# Substitutions in a minibinder against translation initiation factor IF-1

The target is translation initiation factor IF-1 from the Parcubacteria group.

Target sequence: MNKEENKKTGVIIEALPSLSFKVKLEEGSEVIAHLAGKLRINRIKVMPGDKVLVELSPYDNHRGRIVYRLK

Starting binder sequence: GPTLVEGIARLLDELRAYDVRRERRRLERTARRLVRRERRVRGGSRAARSRVMDALHVLFFDLKDLLDFARAAAQ

This is the structural model for those sequences.
């Protein structure tokens, strides 16, 4: 339960270098998120328009990792 | 509250409980280099400080990825 407090849903709006993405969160803010290693290992690809779950950094609300691809 | 560097140290300590010694030691070496660099750029340019902070965040999430893997493998 506490682990999910820092996870937010958003939509990828831009692909950036090094498997990084700009994500517009549902509350309207934008974050830079890297694709999590679990997704990379399983060869999950994401692109602009995809709905994703982002785990935010506890140290910077504008950085995170994409941990799940939603529909 | 705890800093990003302290969070990295905590994750490295947590990883000691798992059979991922090679991967943990590699990330630990990276952490030592980045922490030294962070200290050196405190009086430096905004761009240099930002690049180090970006690298520290990548490391933090790489450690979380490794911890997720280690926990799953231990089950």
């Amino acid at each position: 339960m506490n682990k999910e407090e820092n996870k937010k849903t958003g939509v990828i709006i831009e692909a950036l270098p090094s498997l990084s993405f700009k994500v517009k969160l549902e509350e309207g803010s934008e974050v830079i998120a890297h694709l999590a290693g679990k997704l990379r290992i399983n060869r999950i690809k994401v692109m602009p328009g995809d709905k994703v779950l982002v785990e935010l950094s506890p140290y910077d609300n504008h950085r995170g990792r994409i941990v799940y691809r939603l529909k | 509250g705890p800093t990003l560097v302290e969070g990295i140290a905590r994750l490295l300590d947590e990883l000691r409980a798992y059979d991922v010694r090679r991967e943990r030691r590699r990330l630990e070496r990276t952490a030592r280099r980045l922490v030294r660099r962070e200290r050196r750029v405190r009086g430096g340019s905004r761009a240099a400080r930002s690049r180090v902070m970006d690298a520290l965040h990548v490391l933090f999430f790489d450690l979380k990825d490794l911890l997720d893997f280690a926990r799953a493998a231990a089950q």

All structures and outcomes here are computed rather than measured, with each effect drawn from comparing predicted complexes.

## Trial 1: Phenylalanine in place of Leu4

Phenylalanine in place of the binder's Leu4 is likely a setback. The leucine, in helix 1, rests against the target's loop residue Tyr59. With phenylalanine the binder cannot be placed reliably on the target, so there are no new contacts to interpret, and crowding by the larger ring is only a guess. Leu4 stays.

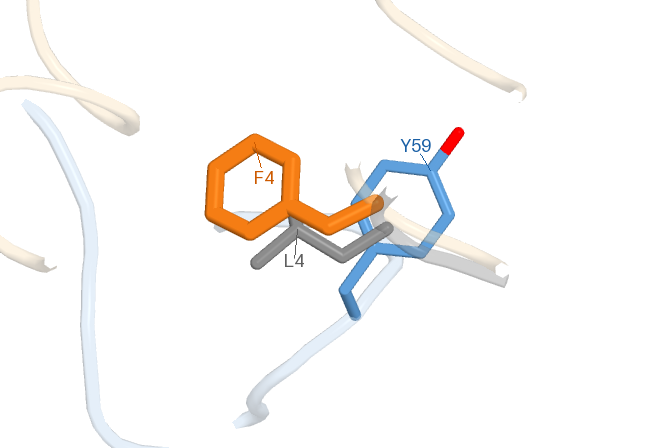
Phenylalanine in place of Leu4 near target Tyr59, with the old side chain in gray, the new one in orange and the target in blue. In every panel, a dashed line is a polar contact in that particular model; the text follows the consensus of the predictions, so the two can differ.

## Trial 2: Tyrosine in place of Phe61

Tyrosine in place of Phe61, in binder helix 3, probably impairs binding. The phenylalanine lies across target Glu55, Ser57, Gly64 and Arg65. Tyrosine hydrogen-bonds to the target backbone at Leu56 and Ser57, but packs only against Glu55 and Arg65. Accommodating the hydroxyl may cost more than its bonds return, and the starting design stands.

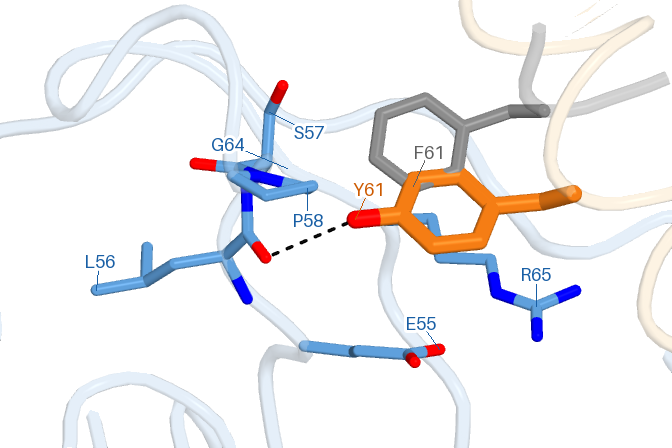
Tyrosine in place of Phe61, with target Glu55, Leu56, Ser57, Gly64 and Arg65.

## Trial 3: Tryptophan in place of Asp65

Set against the best design so far, tryptophan in place of Asp65 is predicted to be worse. This helix 3 aspartate makes a salt bridge with target Arg65 and a hydrogen bond to the backbone of target Gly37. Tryptophan trades both for packing against target Lys38 and Ile41, which apparently does not make up for them. Asp65 is retained.

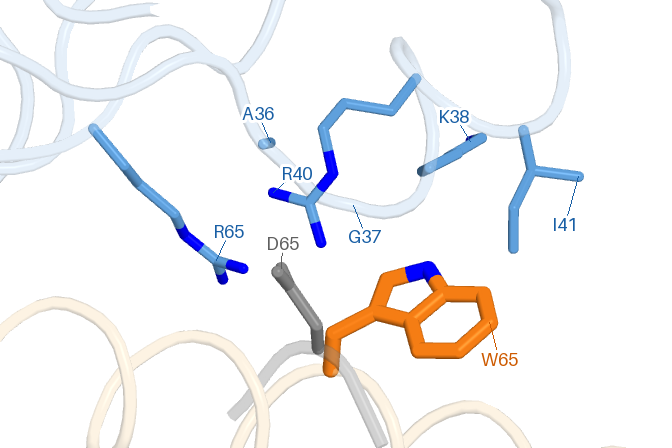
Tryptophan in place of Asp65, with target Gly37, Lys38, Ile41 and Arg65.

## Trial 4: Tryptophan in place of Phe60

Compared with the best design so far, the binder carrying tryptophan in place of Phe60 shows a large gain in predicted affinity. Both rings reach from helix 3 to target Pro58 and Tyr59, and the neighbouring binder Phe61 now also meets target His34. Proline and tyrosine are good partners for an aromatic face, so the broader indole plausibly covers this loop more fully. Trp60 is carried forward.

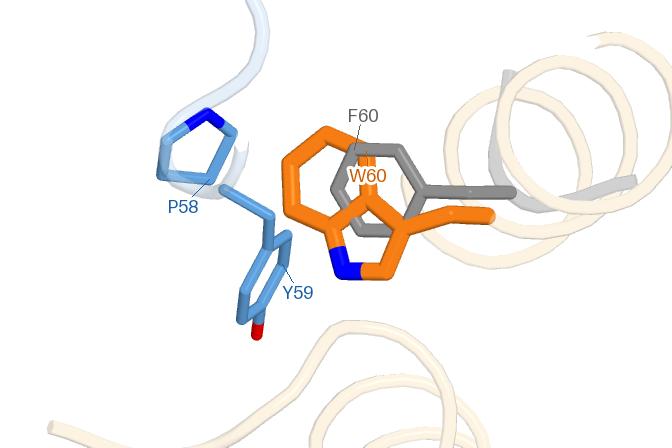
Tryptophan in place of Phe60, with target Pro58 and Tyr59.

## Trial 5: Tyrosine in place of Thr3

Weaker binding is computed for tyrosine in place of Thr3. The threonine, in the loop before binder helix 1, only grazes target Tyr59, whereas tyrosine packs against it. The added contact does not explain the loss, though a bulky group here might disturb how the target loop settles. Thr3 stays.

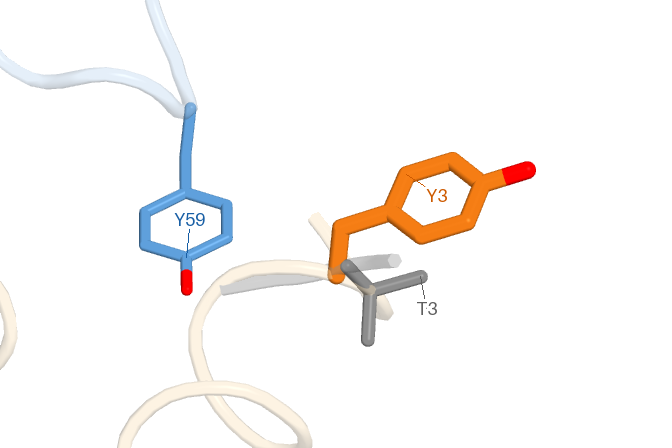
Tyrosine in place of Thr3, with target Tyr59.

## Trial 6: Tyrosine in place of Asp54

Tyrosine in place of Asp54 is likely a wash. The aspartate, on binder helix 3, lies against target Arg63 and forms a salt bridge with it. Tyrosine instead packs against target Ser20 and His34, hydrogen-bonding to the serine and to the histidine's backbone. The new contacts seem roughly to repay the old, and the substitution is not adopted.

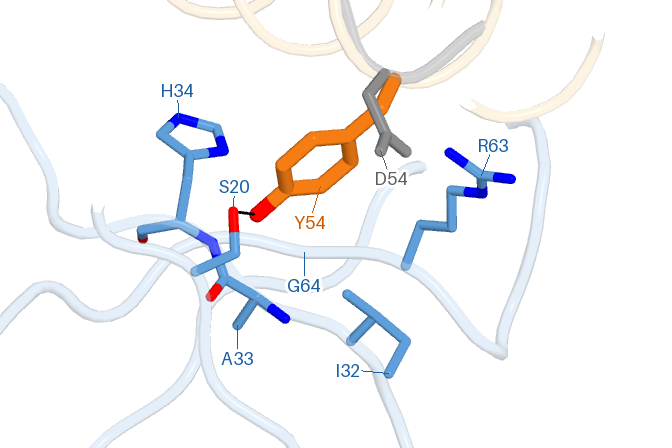
Tyrosine in place of Asp54, with target Ser20, His34 and Arg63.

## Trial 7: Glutamine in place of Asp65

Glutamine in place of Asp65 is expected to impair binding severely. The salt bridge to target Arg65 becomes a hydrogen bond from a neutral amide. Binder Phe61 picks up target Leu56, and binder Lys64 no longer sits close to the like charge of Arg65, yet neither change rescues the design. This suggests that the negative charge itself matters, and Asp65 is kept.

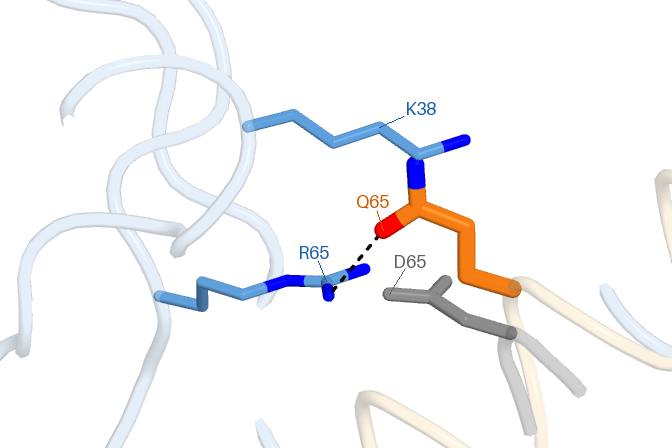
Glutamine in place of Asp65, with target Lys38 and Arg65.

## Trial 8: Valine in place of Phe61

Against the best design so far, valine in place of Phe61 comes out far worse in the prediction. Valine still touches target His34 and Arg65, but loses Glu55, Ser57 and Gly64. The binder shifts, making some new contacts nearby while its His57 loses a hydrogen bond to target Ser57. The ring appears to seat helix 3 in a way a short, branched side chain cannot, so Phe61 remains.

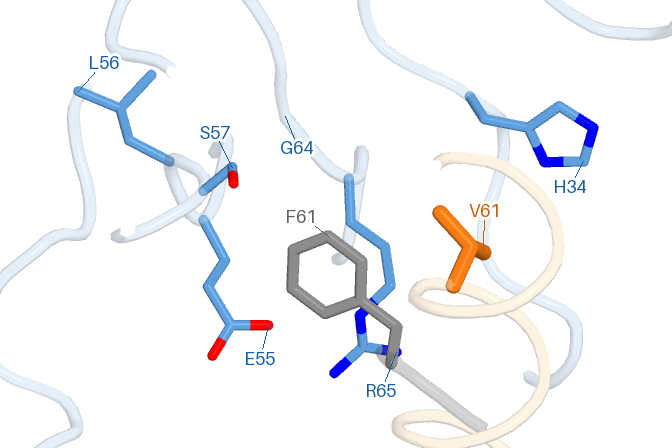
Valine in place of Phe61, with target His34, Glu55, Ser57, Gly64 and Arg65.

## Trial 9: Aspartate in place of Gly7

Relative to the best design so far, the binder with aspartate in place of Gly7 shows a large loss of modelled affinity. The glycine, in helix 1, hardly reaches target Tyr59, while aspartate packs against it and adds a hydrogen bond. Those contacts look favourable and do not account for the result. There may be too little room for a side chain here. Gly7 stays.

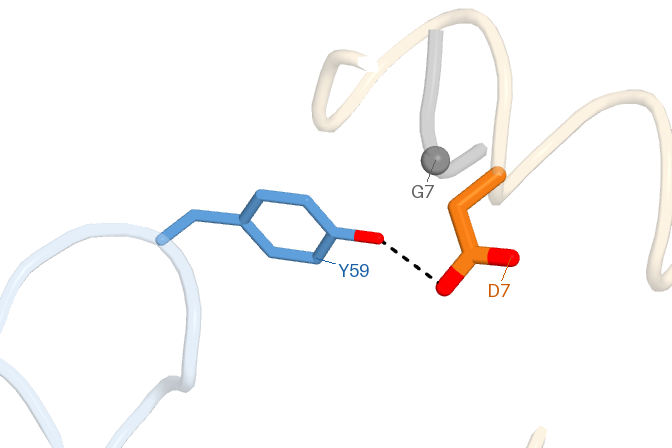
Aspartate in place of Gly7, with target Tyr59.

## Trial 10: Leucine in place of Thr3

For leucine in place of Thr3, the computed binding is weaker. Like tyrosine before it, leucine turns a glancing contact with target Tyr59 into real packing. An aromatic and an aliphatic residue both lose ground, which points to added bulk as the likelier problem. The binder keeps Thr3.

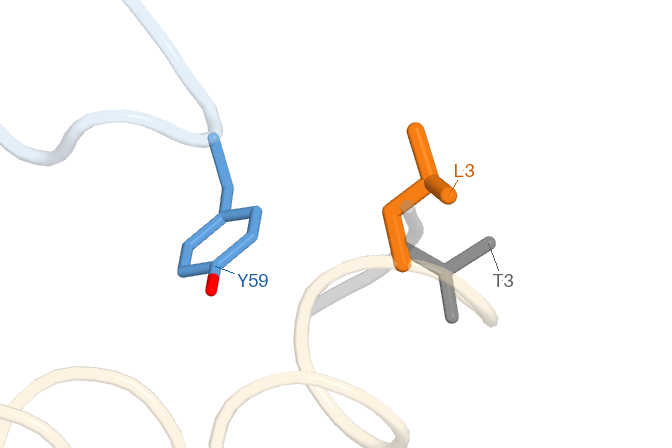
Leucine in place of Thr3, with target Tyr59.

## Trial 11: Valine in place of Leu4

Valine in place of Leu4 is likely an improvement. Valine preserves the contact with target Tyr59, and binder Pro2 now packs against that ring too. The shorter side chain may let the binder's N-terminus draw closer, a reading that also fits the poor showing of phenylalanine here. Val4 joins Trp60 in the best design so far.

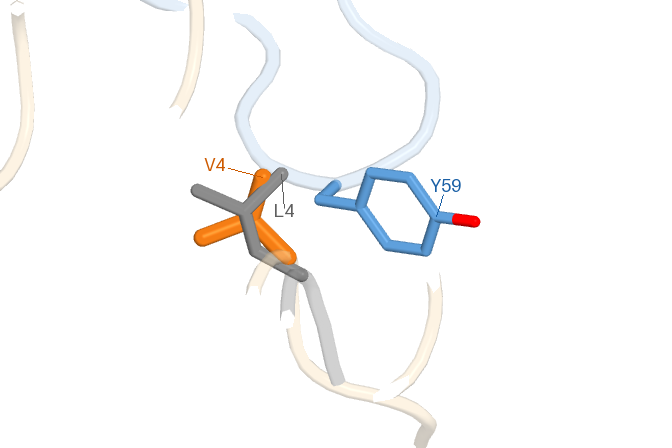
Valine in place of Leu4, with target Tyr59.

## Trial 12: Leucine in place of Met53

Leucine in place of Met53 probably makes no difference to binding. From binder helix 3, either side chain leans on target Arg63. Arginine offers a long aliphatic stem as well as a charge, and these two similarly sized hydrophobic residues seem to suit it equally. Met53 is left as it is.

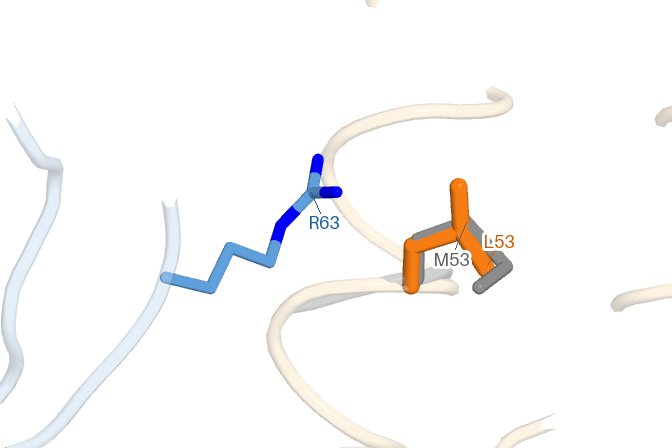
Leucine in place of Met53, with target Arg63.

## Trial 13: Tryptophan in place of Asp54

Next to the best design so far, tryptophan in place of Asp54 is predicted to be far worse. The indole packs against target His34, but target Arg63 loses both its salt bridge and a hydrogen bond from binder Ser50. Tyrosine gave up the same salt bridge at no evident cost, but it made hydrogen bonds of its own. Tryptophan makes none, which may be the difference. Asp54 stays.

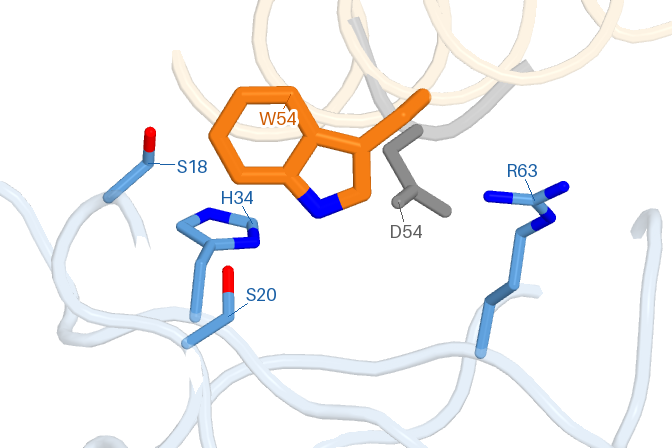
Tryptophan in place of Asp54, with target Ser18, Ser20, His34 and Arg63.

## Trial 14: Tyrosine in place of Phe61, alongside Val4 and Trp60

Compared with the best design so far, the binder carrying tyrosine in place of Phe61 shows a loss of predicted affinity. The ring keeps its packing with target His34, Glu55, Gly64 and Arg65, loses that with Ser57, and hydrogen-bonds to the backbone of Glu55 and Ser57. As in trial 2, the site seems to prefer a plain ring, perhaps because a hydroxyl is costly to strip of water. Phe61 is retained.

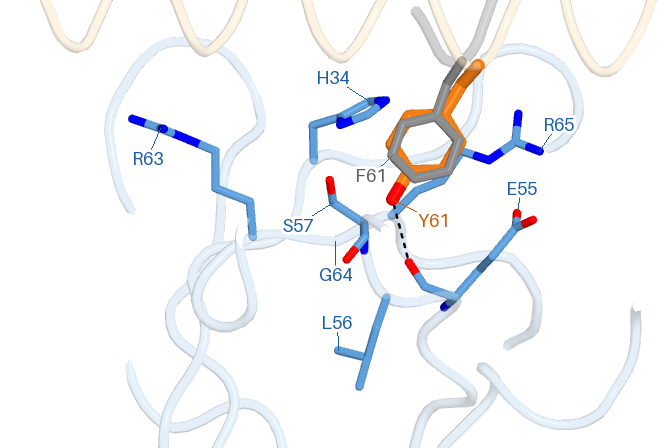
Tyrosine in place of Phe61, with target His34, Glu55, Ser57, Gly64 and Arg65.

## Trial 15: Valine in place of Gly7

Much weaker binding is computed for valine in place of Gly7. Valine presses on target Tyr59, which glycine only brushed, and binder Pro2 loses its contact with that ring. A charged and a nonpolar side chain have both proved costly here, so glycine's value is probably the space it leaves. Gly7 is kept.

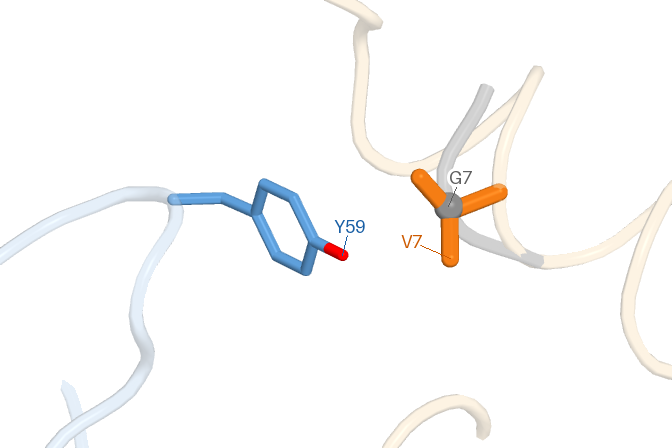
Valine in place of Gly7, with target Tyr59.

## Trial 16: Lysine in place of Arg10

Lysine in place of Arg10 is likely neutral. The arginine, on binder helix 1, has only a marginal contact with target Tyr59, and lysine makes no persistent contact with the target. The charge is conserved and there seems little to lose at this edge of the interface. Arg10 stays.

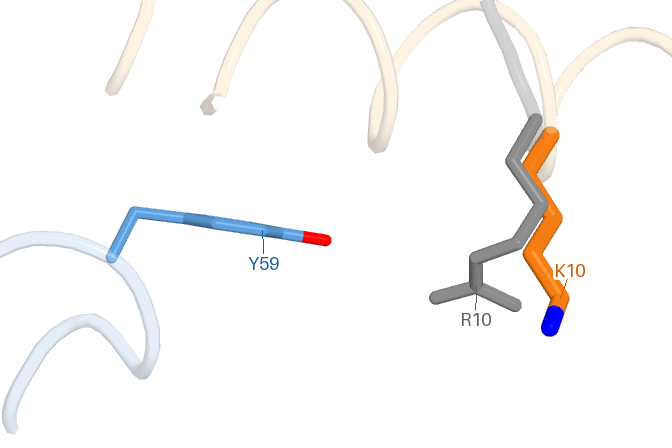
Lysine in place of Arg10, with target Tyr59.

## Trial 17: Tyrosine in place of Asp65

Tyrosine in place of Asp65 is expected to impair binding. The salt bridge with target Arg65 gives way to a faint contact with the same residue. Tryptophan, glutamine and tyrosine all remove the charge and all do worse, although the contacts do not show why glutamine suffers most. Asp65 remains.

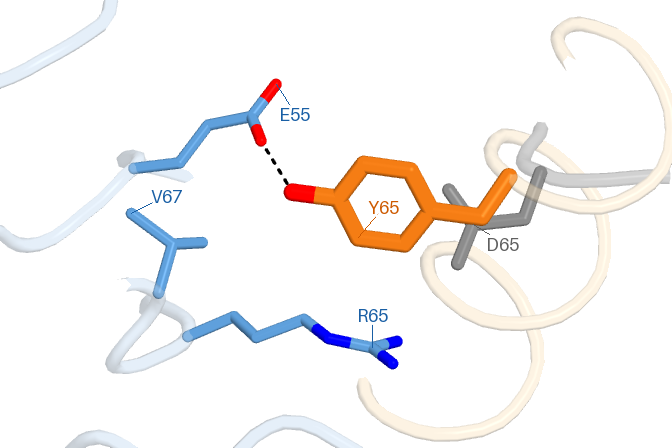
Tyrosine in place of Asp65, with target Glu55, Arg65 and Val67.

## Trial 18: Phenylalanine in place of His57

Judged against the best design so far, phenylalanine in place of His57 is predicted to be far worse. The histidine, on binder helix 3, hydrogen-bonds to target Ser57 and rests against target Arg63. Phenylalanine spreads over target Ser57, Tyr59, Asp60 and Arg63 but cannot make that bond, and the one between binder Ser50 and Arg63 also disappears. Wider packing seems a poor exchange for these polar contacts, so His57 is kept.

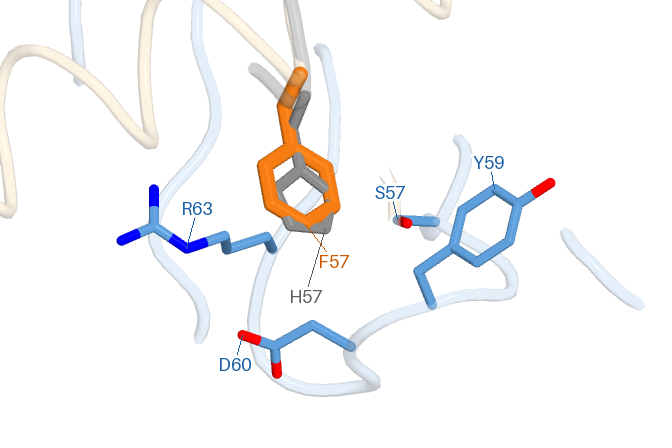
Phenylalanine in place of His57, with target Ser57, Tyr59, Asp60 and Arg63.

## The final design

The best design overall carries tryptophan in place of Phe60 and valine in place of Leu4. It is predicted to be far better than the starting binder, and its interface is modelled with confidence.

Final binder sequence: GPTVVEGIARLLDELRAYDVRRERRRLERTARRLVRRERRVRGGSRAARSRVMDALHVLWFDLKDLLDFARAAAQ

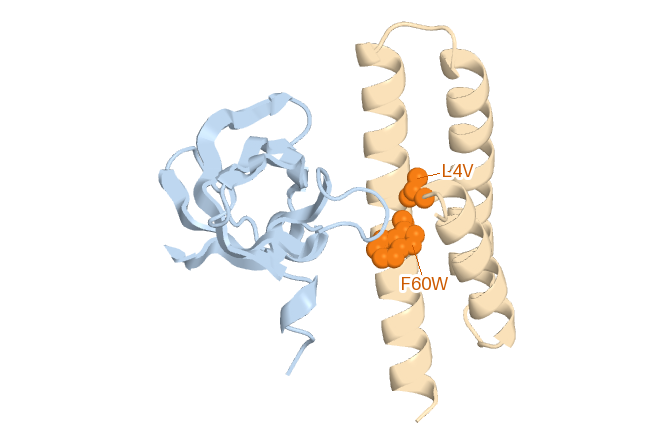
The whole final complex, with the target in pale blue, the binder in pale orange and the substituted side chains, Val4 and Trp60, as orange spheres.

## What this target wants from a binder

The predictions favor an interface carried by helix 3 and centred on two aromatic residues. Binder position 60 does better with tryptophan, which covers target Pro58 and Tyr59 and, in the final complex, also hydrogen-bonds to Tyr59. Position 61 prefers phenylalanine, spanning target His34, Glu55, Ser57, Gly64 and Arg65. Adding a hydroxyl there is unfavourable, and shrinking to valine much more so.

Around those rings, the predictions favor specific polar partners: histidine at binder position 57 for target Ser57, and a negative charge at position 65 for target Arg65. Position 54 appears to need polar contacts, either aspartate's salt bridge to target Arg63 or tyrosine's alternative hydrogen bonds, and tryptophan is best avoided there. Positions 53 and 10 tolerate the conservative substitutions tried.

Where the binder's N-terminal end meets target Tyr59, small side chains are favored: threonine at position 3, valine at 4 and glycine at 7. The changes to avoid are adding bulk beside that tyrosine and trading a salt bridge or hydrogen bond for packing alone, since both are predicted to weaken binding even when they create new contacts.